User: The target is a Pseudomonas type II toxin-antitoxin system MqsR family toxin: MEAQKNENVGPTYNLENLKKTVKDLGKKSFTGSSMAGIAELGMTVEDAIDCIDCLCIDDFYKTMPSMKDPGHFQDVYHGKYWSEEIYIKFTGYTVGPVVISFKEK

The starting nanobody, with both chains numbered sequentially: EVQLVESGGGLVQAGGSLRLSCAASGRLFRIKAIGWFRQAPGKERTFVARIDIRRGDTYYADSVKGRFTISRDNAKNTVYLQMNSLKPEDTAIYYCAASLTGSSPNDYNYWGQGTQVTVSS

Here is the predicted structure of the unmutated complex.
Amino acid sequence: MEAQKNENVGPTYNLENLKKTVKDLGKKSFTGSSMAGIAELGMTVEDAIDCIDCLCIDDFYKTMPSMKDPGHFQDVYHGKYWSEEIYIKFTGYTVGPVVISFKEK
Amino acid sequence: EVQLVESGGGLVQAGGSLRLSCAASGRLFRIKAIGWFRQAPGKERTFVARIDIRRGDTYYADSVKGRFTISRDNAKNTVYLQMNSLKPEDTAIYYCAASLTGSSPNDYNYWGQGTQVTVSS
């Protein structure tokens, strides 16, 4: 398998600011697709918010370009829950939802 | 869908120690807390200790504070109960239980089979 892709590039967005936005906006911080992922995991929105609140910089996986909004980037974290990992993708470039993926890795 | 298996029980003299394990398997994303309960012969099942899975907060019955420690190993999907300074009144079947809400002692949805702990004088 390929090596880690993000060794020399850190996150595009400040994680603590993302956490604050998620706490402040609650359900409104999640896109429809991220809400579907949360439901598929059997979690509530509150569970997802708590999971995001527990992220640290060591959970950062990569930053990647947006196919939908050229010139903008998205940050991917791997959240932990028991022995499993959750793929969490953020955007910080819109006034809308900041969590655009939330699914089993 | 969720299975819990206790182990580590046995016979021990007063003042001794035991460590119980609760191995969890299945779809664990919904499990918010793991608790330990115990039931002595002829008595009702009572709360011993609880750990919240995400934040790691712990809670103890007054009768075990300072003697028992609950902990977890995320990589092994296992919760432990370290029992020190054991007394004959700690003799019971110990059960681990999993809560989907994490909010109250009555919200435990999955239970293990139990493991016997016997503390002799």

Reply: Every binding outcome here is judged from a predicted structure, so both are computed rather than measured.

User: The first mutant is Arg27Gln+Leu28Phe, in the binder's CDR1. Arg27 grazes the target's Glu40 and Leu41, while Leu28 rests on its Trp82 and makes a backbone hydrogen bond to it. Is binding predicted to drop?

Reply: Yes, sharply. The mutant has no reliable pose. A phenyl ring may crowd Trp82, but the lost charge could also matter.

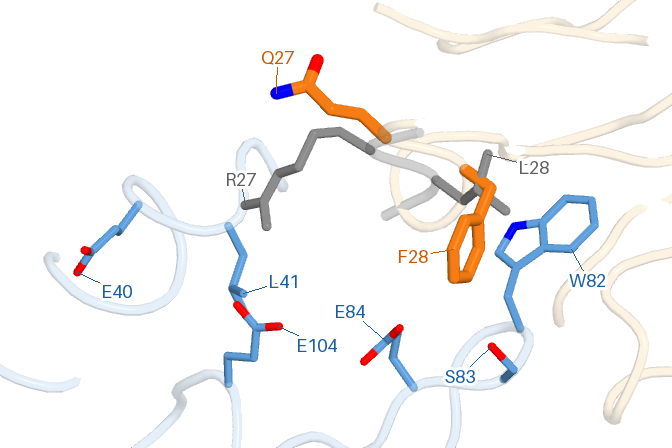
Arg27Gln+Leu28Phe laid onto the parent's pose near target Glu40, Leu41 and Trp82, with old side chains gray, new ones orange and target residues blue. Dashes in these pictures mark polar contacts in a single prediction; only those that persist from model to model count as bonds in the text.

User: Next is Leu28Phe+Phe29Ile. Beside Leu28 on Trp82, the binder's Phe29 nestles among the target's Leu41, Tyr81, Glu84, Ile86 and Glu104. Would this improve on the parent?

Reply: No, a predicted setback, again with an uncertain pose. The same two positions stay hydrophobic, so shape probably matters as well as hydrophobicity.

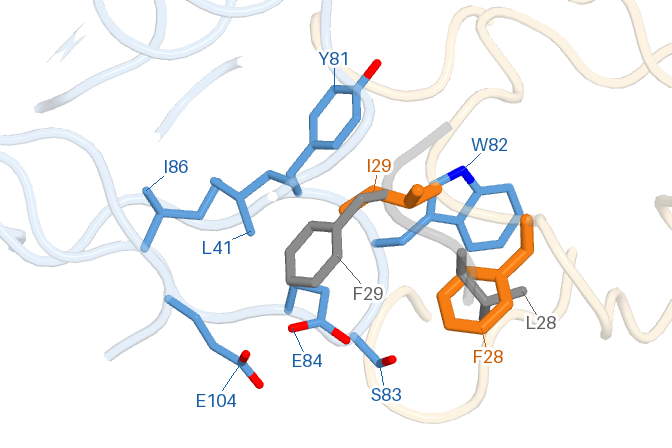
Leu28Phe+Phe29Ile with target Leu41, Tyr81, Trp82 and Ile86.

User: The binder's Ile31 and Ile34 both lean on target Trp82, and Ile31 makes a backbone hydrogen bond to Tyr81. Briefly: Ile31Tyr+Ile34Phe and binding?

Reply: It is predicted to impair it severely. No dependable pose emerges, perhaps because two aromatic rings overfill the space around Trp82.

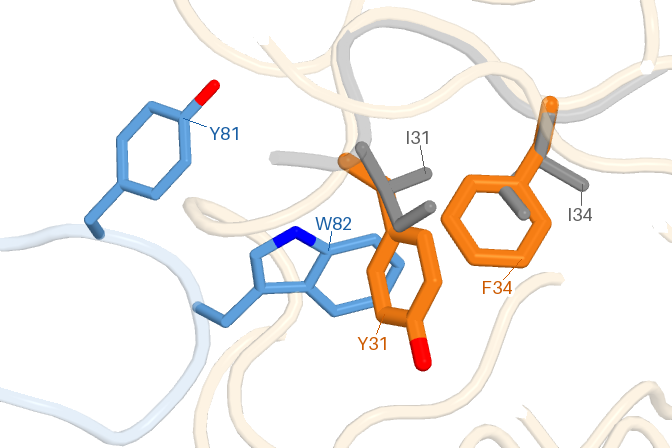
Ile31Tyr+Ile34Phe laid onto the parent's pose beside target Tyr81 and Trp82.

User: Lys32Leu+Arg54Asn changes two basic residues. Lys32 forms a salt bridge with target Asp47, and Arg54, in CDR2, forms one with Asp50 while touching Tyr81. Is this a weaker or stronger partner?

Reply: Much weaker, the prediction suggests, and its placement is unclear. Removing both positive charges probably leaves this acidic helix poorly matched.

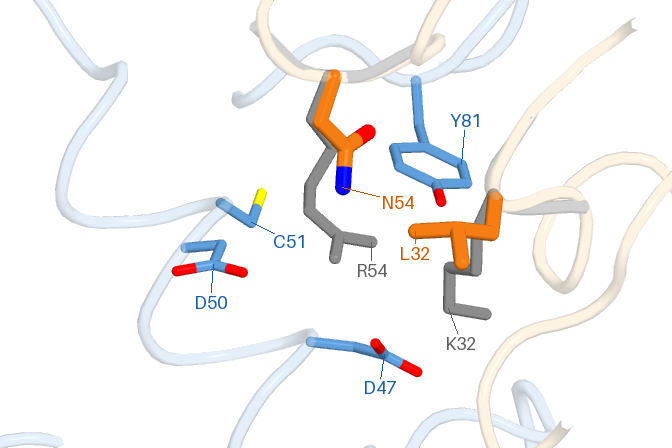
Lys32Leu+Arg54Asn laid onto the parent's pose near target Asp47, Asp50 and Tyr81.

User: Assume Arg30Pro+Arg55Met. The binder's Arg30 lies against target Gly42, and Arg55 pairs with Asp53 and touches Cys54. Is binding predicted to drop?

Reply: Yes, it is predicted to drop, with no trustworthy pose. Proline could distort CDR1, and methionine cannot form a salt bridge; either might be responsible.

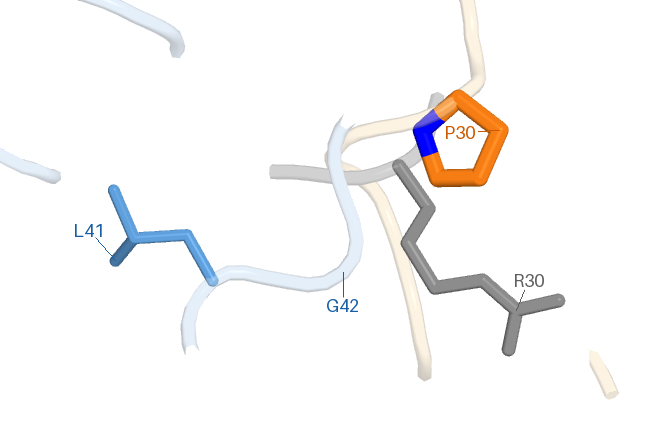
Arg30Pro beside target Leu41 and Gly42.

User: Ile31Val+Arg54Leu replaces the isoleucine by target Tyr81 and Trp82, and the arginine paired with Asp50. Would swapping the parent for it help?

Reply: Yes, a large predicted improvement, and it becomes the parent. Val31 stays against Trp82 and now makes backbone hydrogen bonds to both Tyr81 and Trp82. Leu54 gives up the salt bridge but covers the target's Asp50, Cys51, Cys54 and Tyr81, and the binder's Ile53 reaches Tyr81 too. Leucine plausibly suits that largely nonpolar patch, and valine may let the loop sit closer, but their contributions cannot be separated.

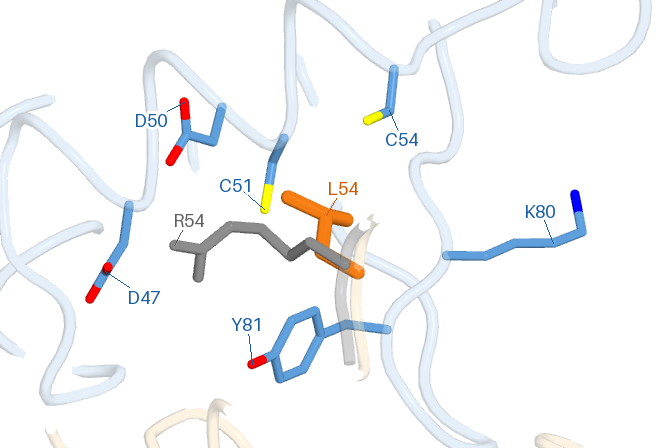
Arg54Leu with target Asp50, Cys51, Cys54 and Tyr81.

User: Phe29 fills the target's pocket around Leu41 and Ile86, and the binder's Ile53 touches Tyr81 and Trp82. What does Phe29Leu+Ile53Ala do to binding?

Reply: It impairs it greatly in the prediction. Leu29 gains a backbone hydrogen bond to Tyr81 but misses Ile86 and Glu104. Ala53 keeps only Trp82, and the binder's Ala24 loses contact with that residue. The smaller side chains probably leave gaps.

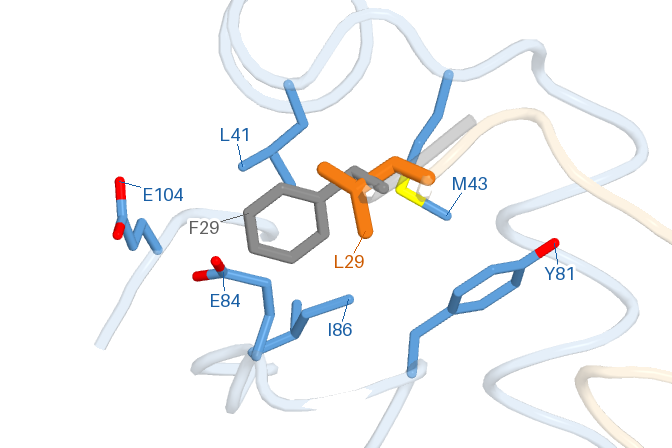
Phe29Leu among target Leu41, Tyr81, Glu84, Ile86 and Glu104.

User: In Arg30Leu+Gly102Arg, the old Arg30 touches target Gly42, while Gly102, in CDR3, has no lasting contact. Weaker or stronger?

Reply: Apparently neither, by prediction, so the parent stays. Leu30 still touches Gly42, and Arg102 forms salt bridges with Asp47 and Asp50. The contacts do not explain why those bring no net gain.

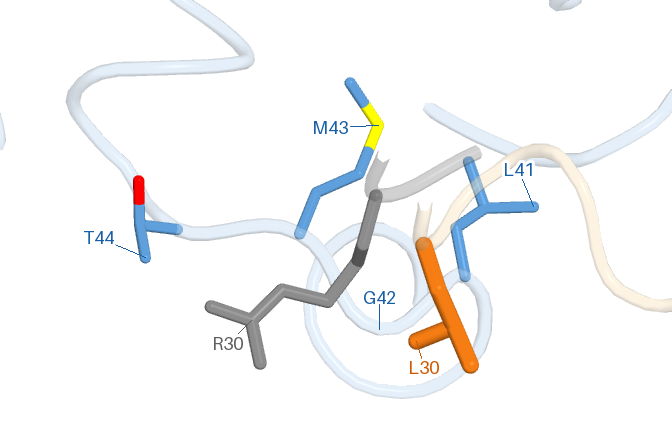
Arg30Leu beside target Leu41, Gly42, Met43 and Thr44.

User: Now assume Lys32Arg+Gly102Arg. The parent's Lys32 pairs with target Asp47, and Gly102 is unengaged. Is binding predicted to drop?

Reply: No, it is predicted to rise, and both mutations carry forward. Arg32 bridges Asp47 and Asp50, while Arg102 only brushes Gly42 and Thr44. The binder's Thr101 now hydrogen-bonds to the Gly42 backbone and touches Asp47, though Ile53 leaves Tyr81. Arginine's broad charged tip may span the two aspartates better than lysine can, but Lys32Arg is not tested alone.

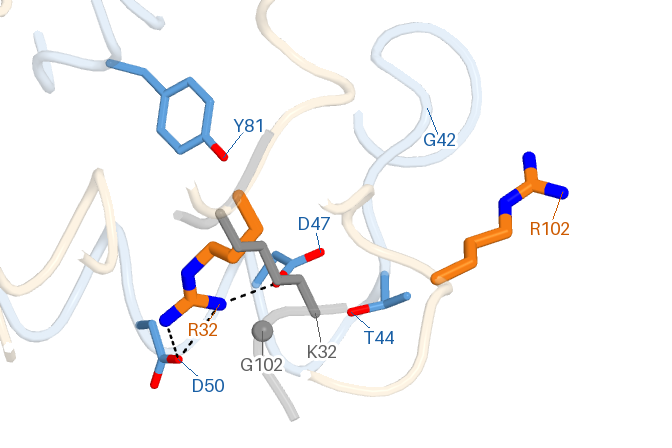
Lys32Arg+Gly102Arg with target Gly42, Thr44, Asp47 and Asp50.

User: In this parent, Arg30 skims target Leu41 and Gly42, and Thr101 sits between Gly42 and Asp47. Would Arg30Leu+Thr101Ser be an improvement?

Reply: No, a lateral change in predicted binding, so it is not kept. Leu30 and the binder's Arg102 settle against Gly42, and Ser101 hydrogen-bonds to Asp47 instead of Gly42. This edge seems tolerant, perhaps because one hydrogen bond replaces another.

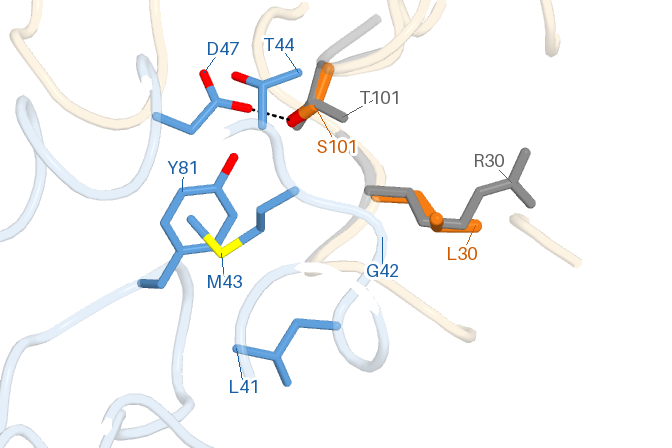
Arg30Leu+Thr101Ser near target Leu41, Gly42 and Asp47.

User: Phe29 still fills its pocket, and Val31 holds onto target Tyr81 and Trp82. Briefly: Phe29Asp+Val31Arg and binding?

Reply: A heavy predicted loss, without a credible pose. Burying charges at hydrophobic positions is probably costly, and Asp29 would also face the target's Glu84 and Glu104.

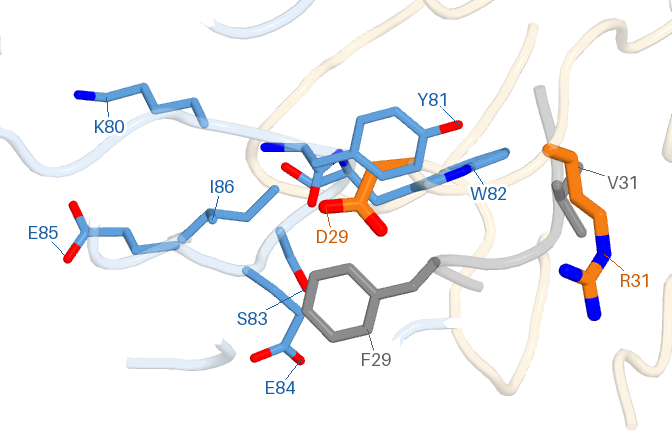
Phe29Asp+Val31Arg laid onto the parent's pose near target Tyr81, Trp82, Glu84 and Ile86.

User: Asp52Asn+Asn109Asp changes binder residues in CDR2 and CDR3 that make no consistent target contact. Is it a weaker or stronger partner?

Reply: Neither, as modelled, and the parent stays. Both positions remain off the interface, which probably explains it. The binder's Arg32 loses its salt bridge to Asp50 and Arg55 its packing there, at no evident cost.

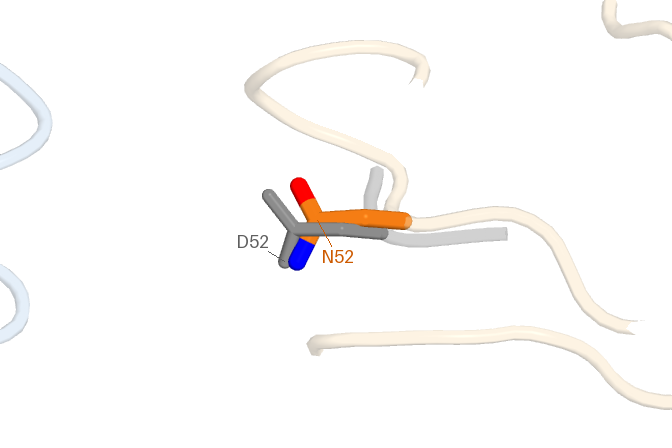
Asp52Asn, with no target residue close enough to be drawn.

User: Assume Arg27Trp+Leu54Arg. The parent's Arg27 hydrogen-bonds to the backbone of target Glu40 and pairs with Glu104, while Leu54 covers Asp50, Cys51, Cys54 and Tyr81. Is binding predicted to drop?

Reply: Yes, predicted to drop. Trp27 lies against Leu41 and Glu104 and hydrogen-bonds to the Leu41 backbone, but has no salt bridge. Arg54 pairs with Asp47 and Asp50 and leaves Cys54, while the binder's Arg32 loses Asp50. The two arginines may compete for the same aspartates, though Trp27 could share the blame.

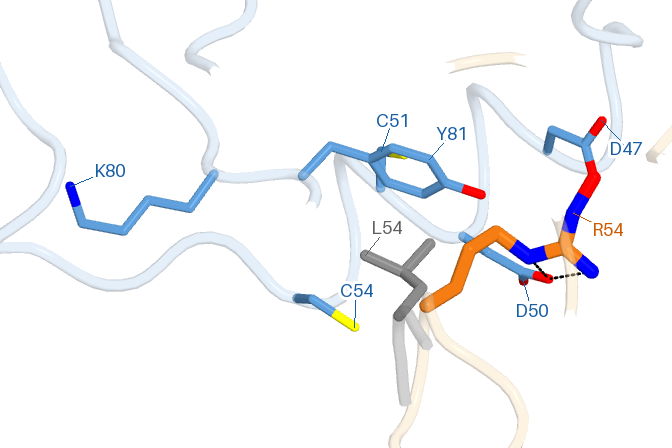
Leu54Arg with target Asp47, Asp50, Cys51, Cys54 and Tyr81.

User: The binder's Leu28 and Ile34 both press on target Trp82, Leu28 with a backbone hydrogen bond too. Would Leu28Phe+Ile34Phe improve on the parent?

Reply: No, a major predicted setback. Both rings touch Trp82, Phe28 reaches Glu84, and the binder's Arg72 and Asn74 gain contacts with Trp82. But the backbone bond from position 28 goes, and the binder's Ala24 loses Trp82, Arg27 loses Glu40 and Phe29 loses Tyr81. The extra bulk seems to push CDR1 out of place.

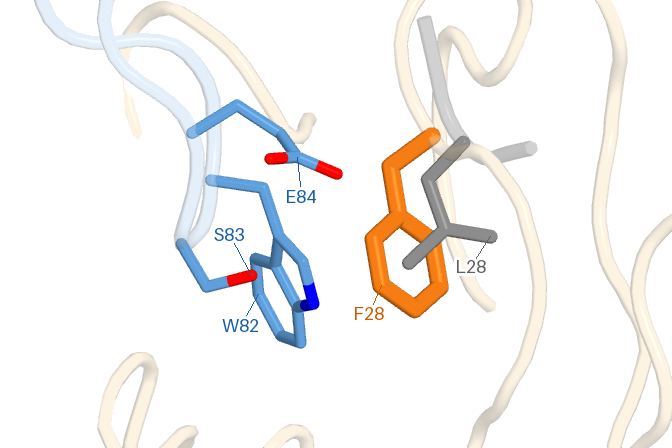
Leu28Phe beside target Trp82, Ser83 and Glu84.

User: Phe29 reaches from target Leu41 to Glu104, and Thr101 touches Gly42 and Asp47. How does Phe29Ile+Thr101Ser affect binding?

Reply: It is predicted to impair it. Ile29 keeps Leu41, Tyr81 and Ile86 but loses Glu84 and Glu104, and Ser101 again bonds to Asp47. Since Thr101Ser is tolerated alongside Arg30Leu, the missing ring is the likelier cause.

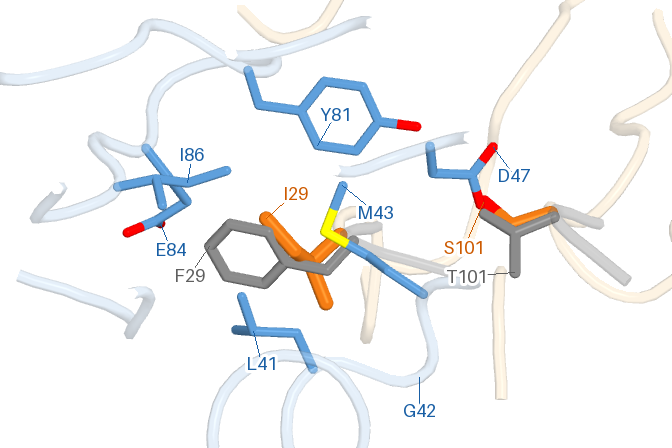
Phe29Ile+Thr101Ser with target Leu41, Gly42, Asp47, Tyr81, Glu84 and Ile86.

User: Ile34Val+Ile53Phe alters two binder isoleucines that flank target Trp82. Weaker or stronger?

Reply: Far weaker, according to the prediction. Both replacements still touch Trp82, and the binder's Arg55 stops packing against Asp50. The contacts do not explain so large a loss; a poorer fit around the tryptophan is possible.

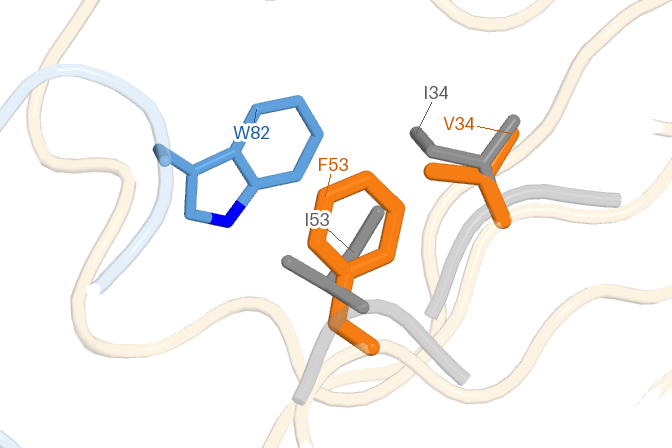
Ile34Val+Ile53Phe around target Trp82.

User: Assume Val31Asp+Arg55Lys. Val31 sits against target Trp82, and Arg55 forms salt bridges with Asp50 and Asp53 and touches Cys54. Is binding predicted to drop?

Reply: Yes, steeply, and no pose can be trusted. Lysine keeps the charge, so an aspartate against Trp82 is the more suspect change, although neither is isolated.

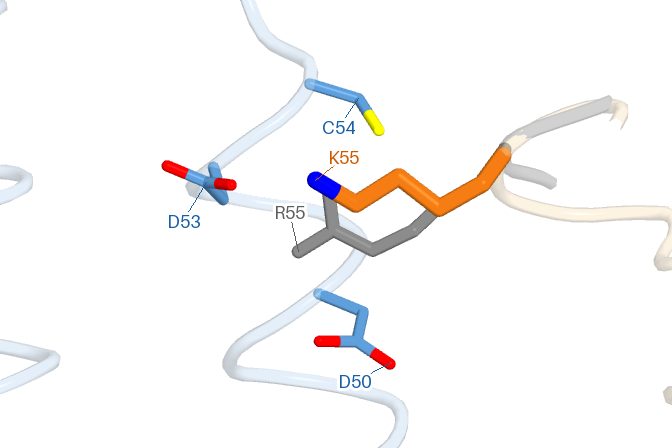
Arg55Lys laid onto the parent's pose near target Asp50, Asp53 and Cys54.

User: Which design comes out best?

Reply: The one carrying Ile31Val+Lys32Arg+Arg54Leu+Gly102Arg. It is predicted to bind far better than the starting nanobody, with a confidently modelled interface.

Its sequence is: EVQLVESGGGLVQAGGSLRLSCAASGRLFRVRAIGWFRQAPGKERTFVARIDILRGDTYYADSVKGRFTISRDNAKNTVYLQMNSLKPEDTAIYYCAASLTRSSPNDYNYWGQGTQVTVSS

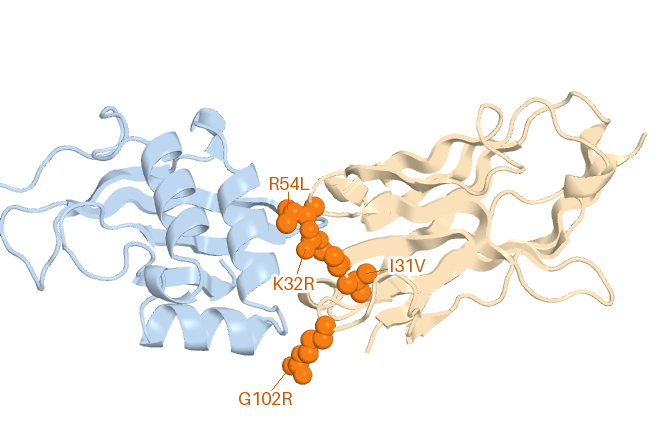
The whole final complex, with the target pale blue, the binder pale orange and side chains that differ from the start as orange spheres.

User: What does this target want from a binder?

Reply: The predictions favor a snug aliphatic cradle for the target's Trp82, made from the binder's Ala24, Leu28, Val31, Ile34 and Ile53. Backbone hydrogen bonds from positions 28 and 31 secure it, and framework Asn74 and Asn77 touch Trp82 and bond to Ser83. They also favor phenylalanine at 29, filling the pocket lined by the target's Leu41, Tyr81, Glu84, Ile86 and Glu104, with the binder's Arg27 pairing with Glu104.

Along the target's acidic helix, the favored pattern is arginines at binder positions 32 and 55 for Asp47, Asp50 and Asp53, with leucine at 54 over the cysteines and Tyr81. Binder positions 52 and 109 appear tolerant, as do leucine at 30 and serine at 101.

Since every mutant carries two mutations, the cautions are inferences. The predictions argue against aromatic rings in the Trp82 cradle, charges at 29 or 31, a smaller residue at 29, and stripping away the positive charges that face the helix. Extra salt bridges do not by themselves guarantee better predicted binding.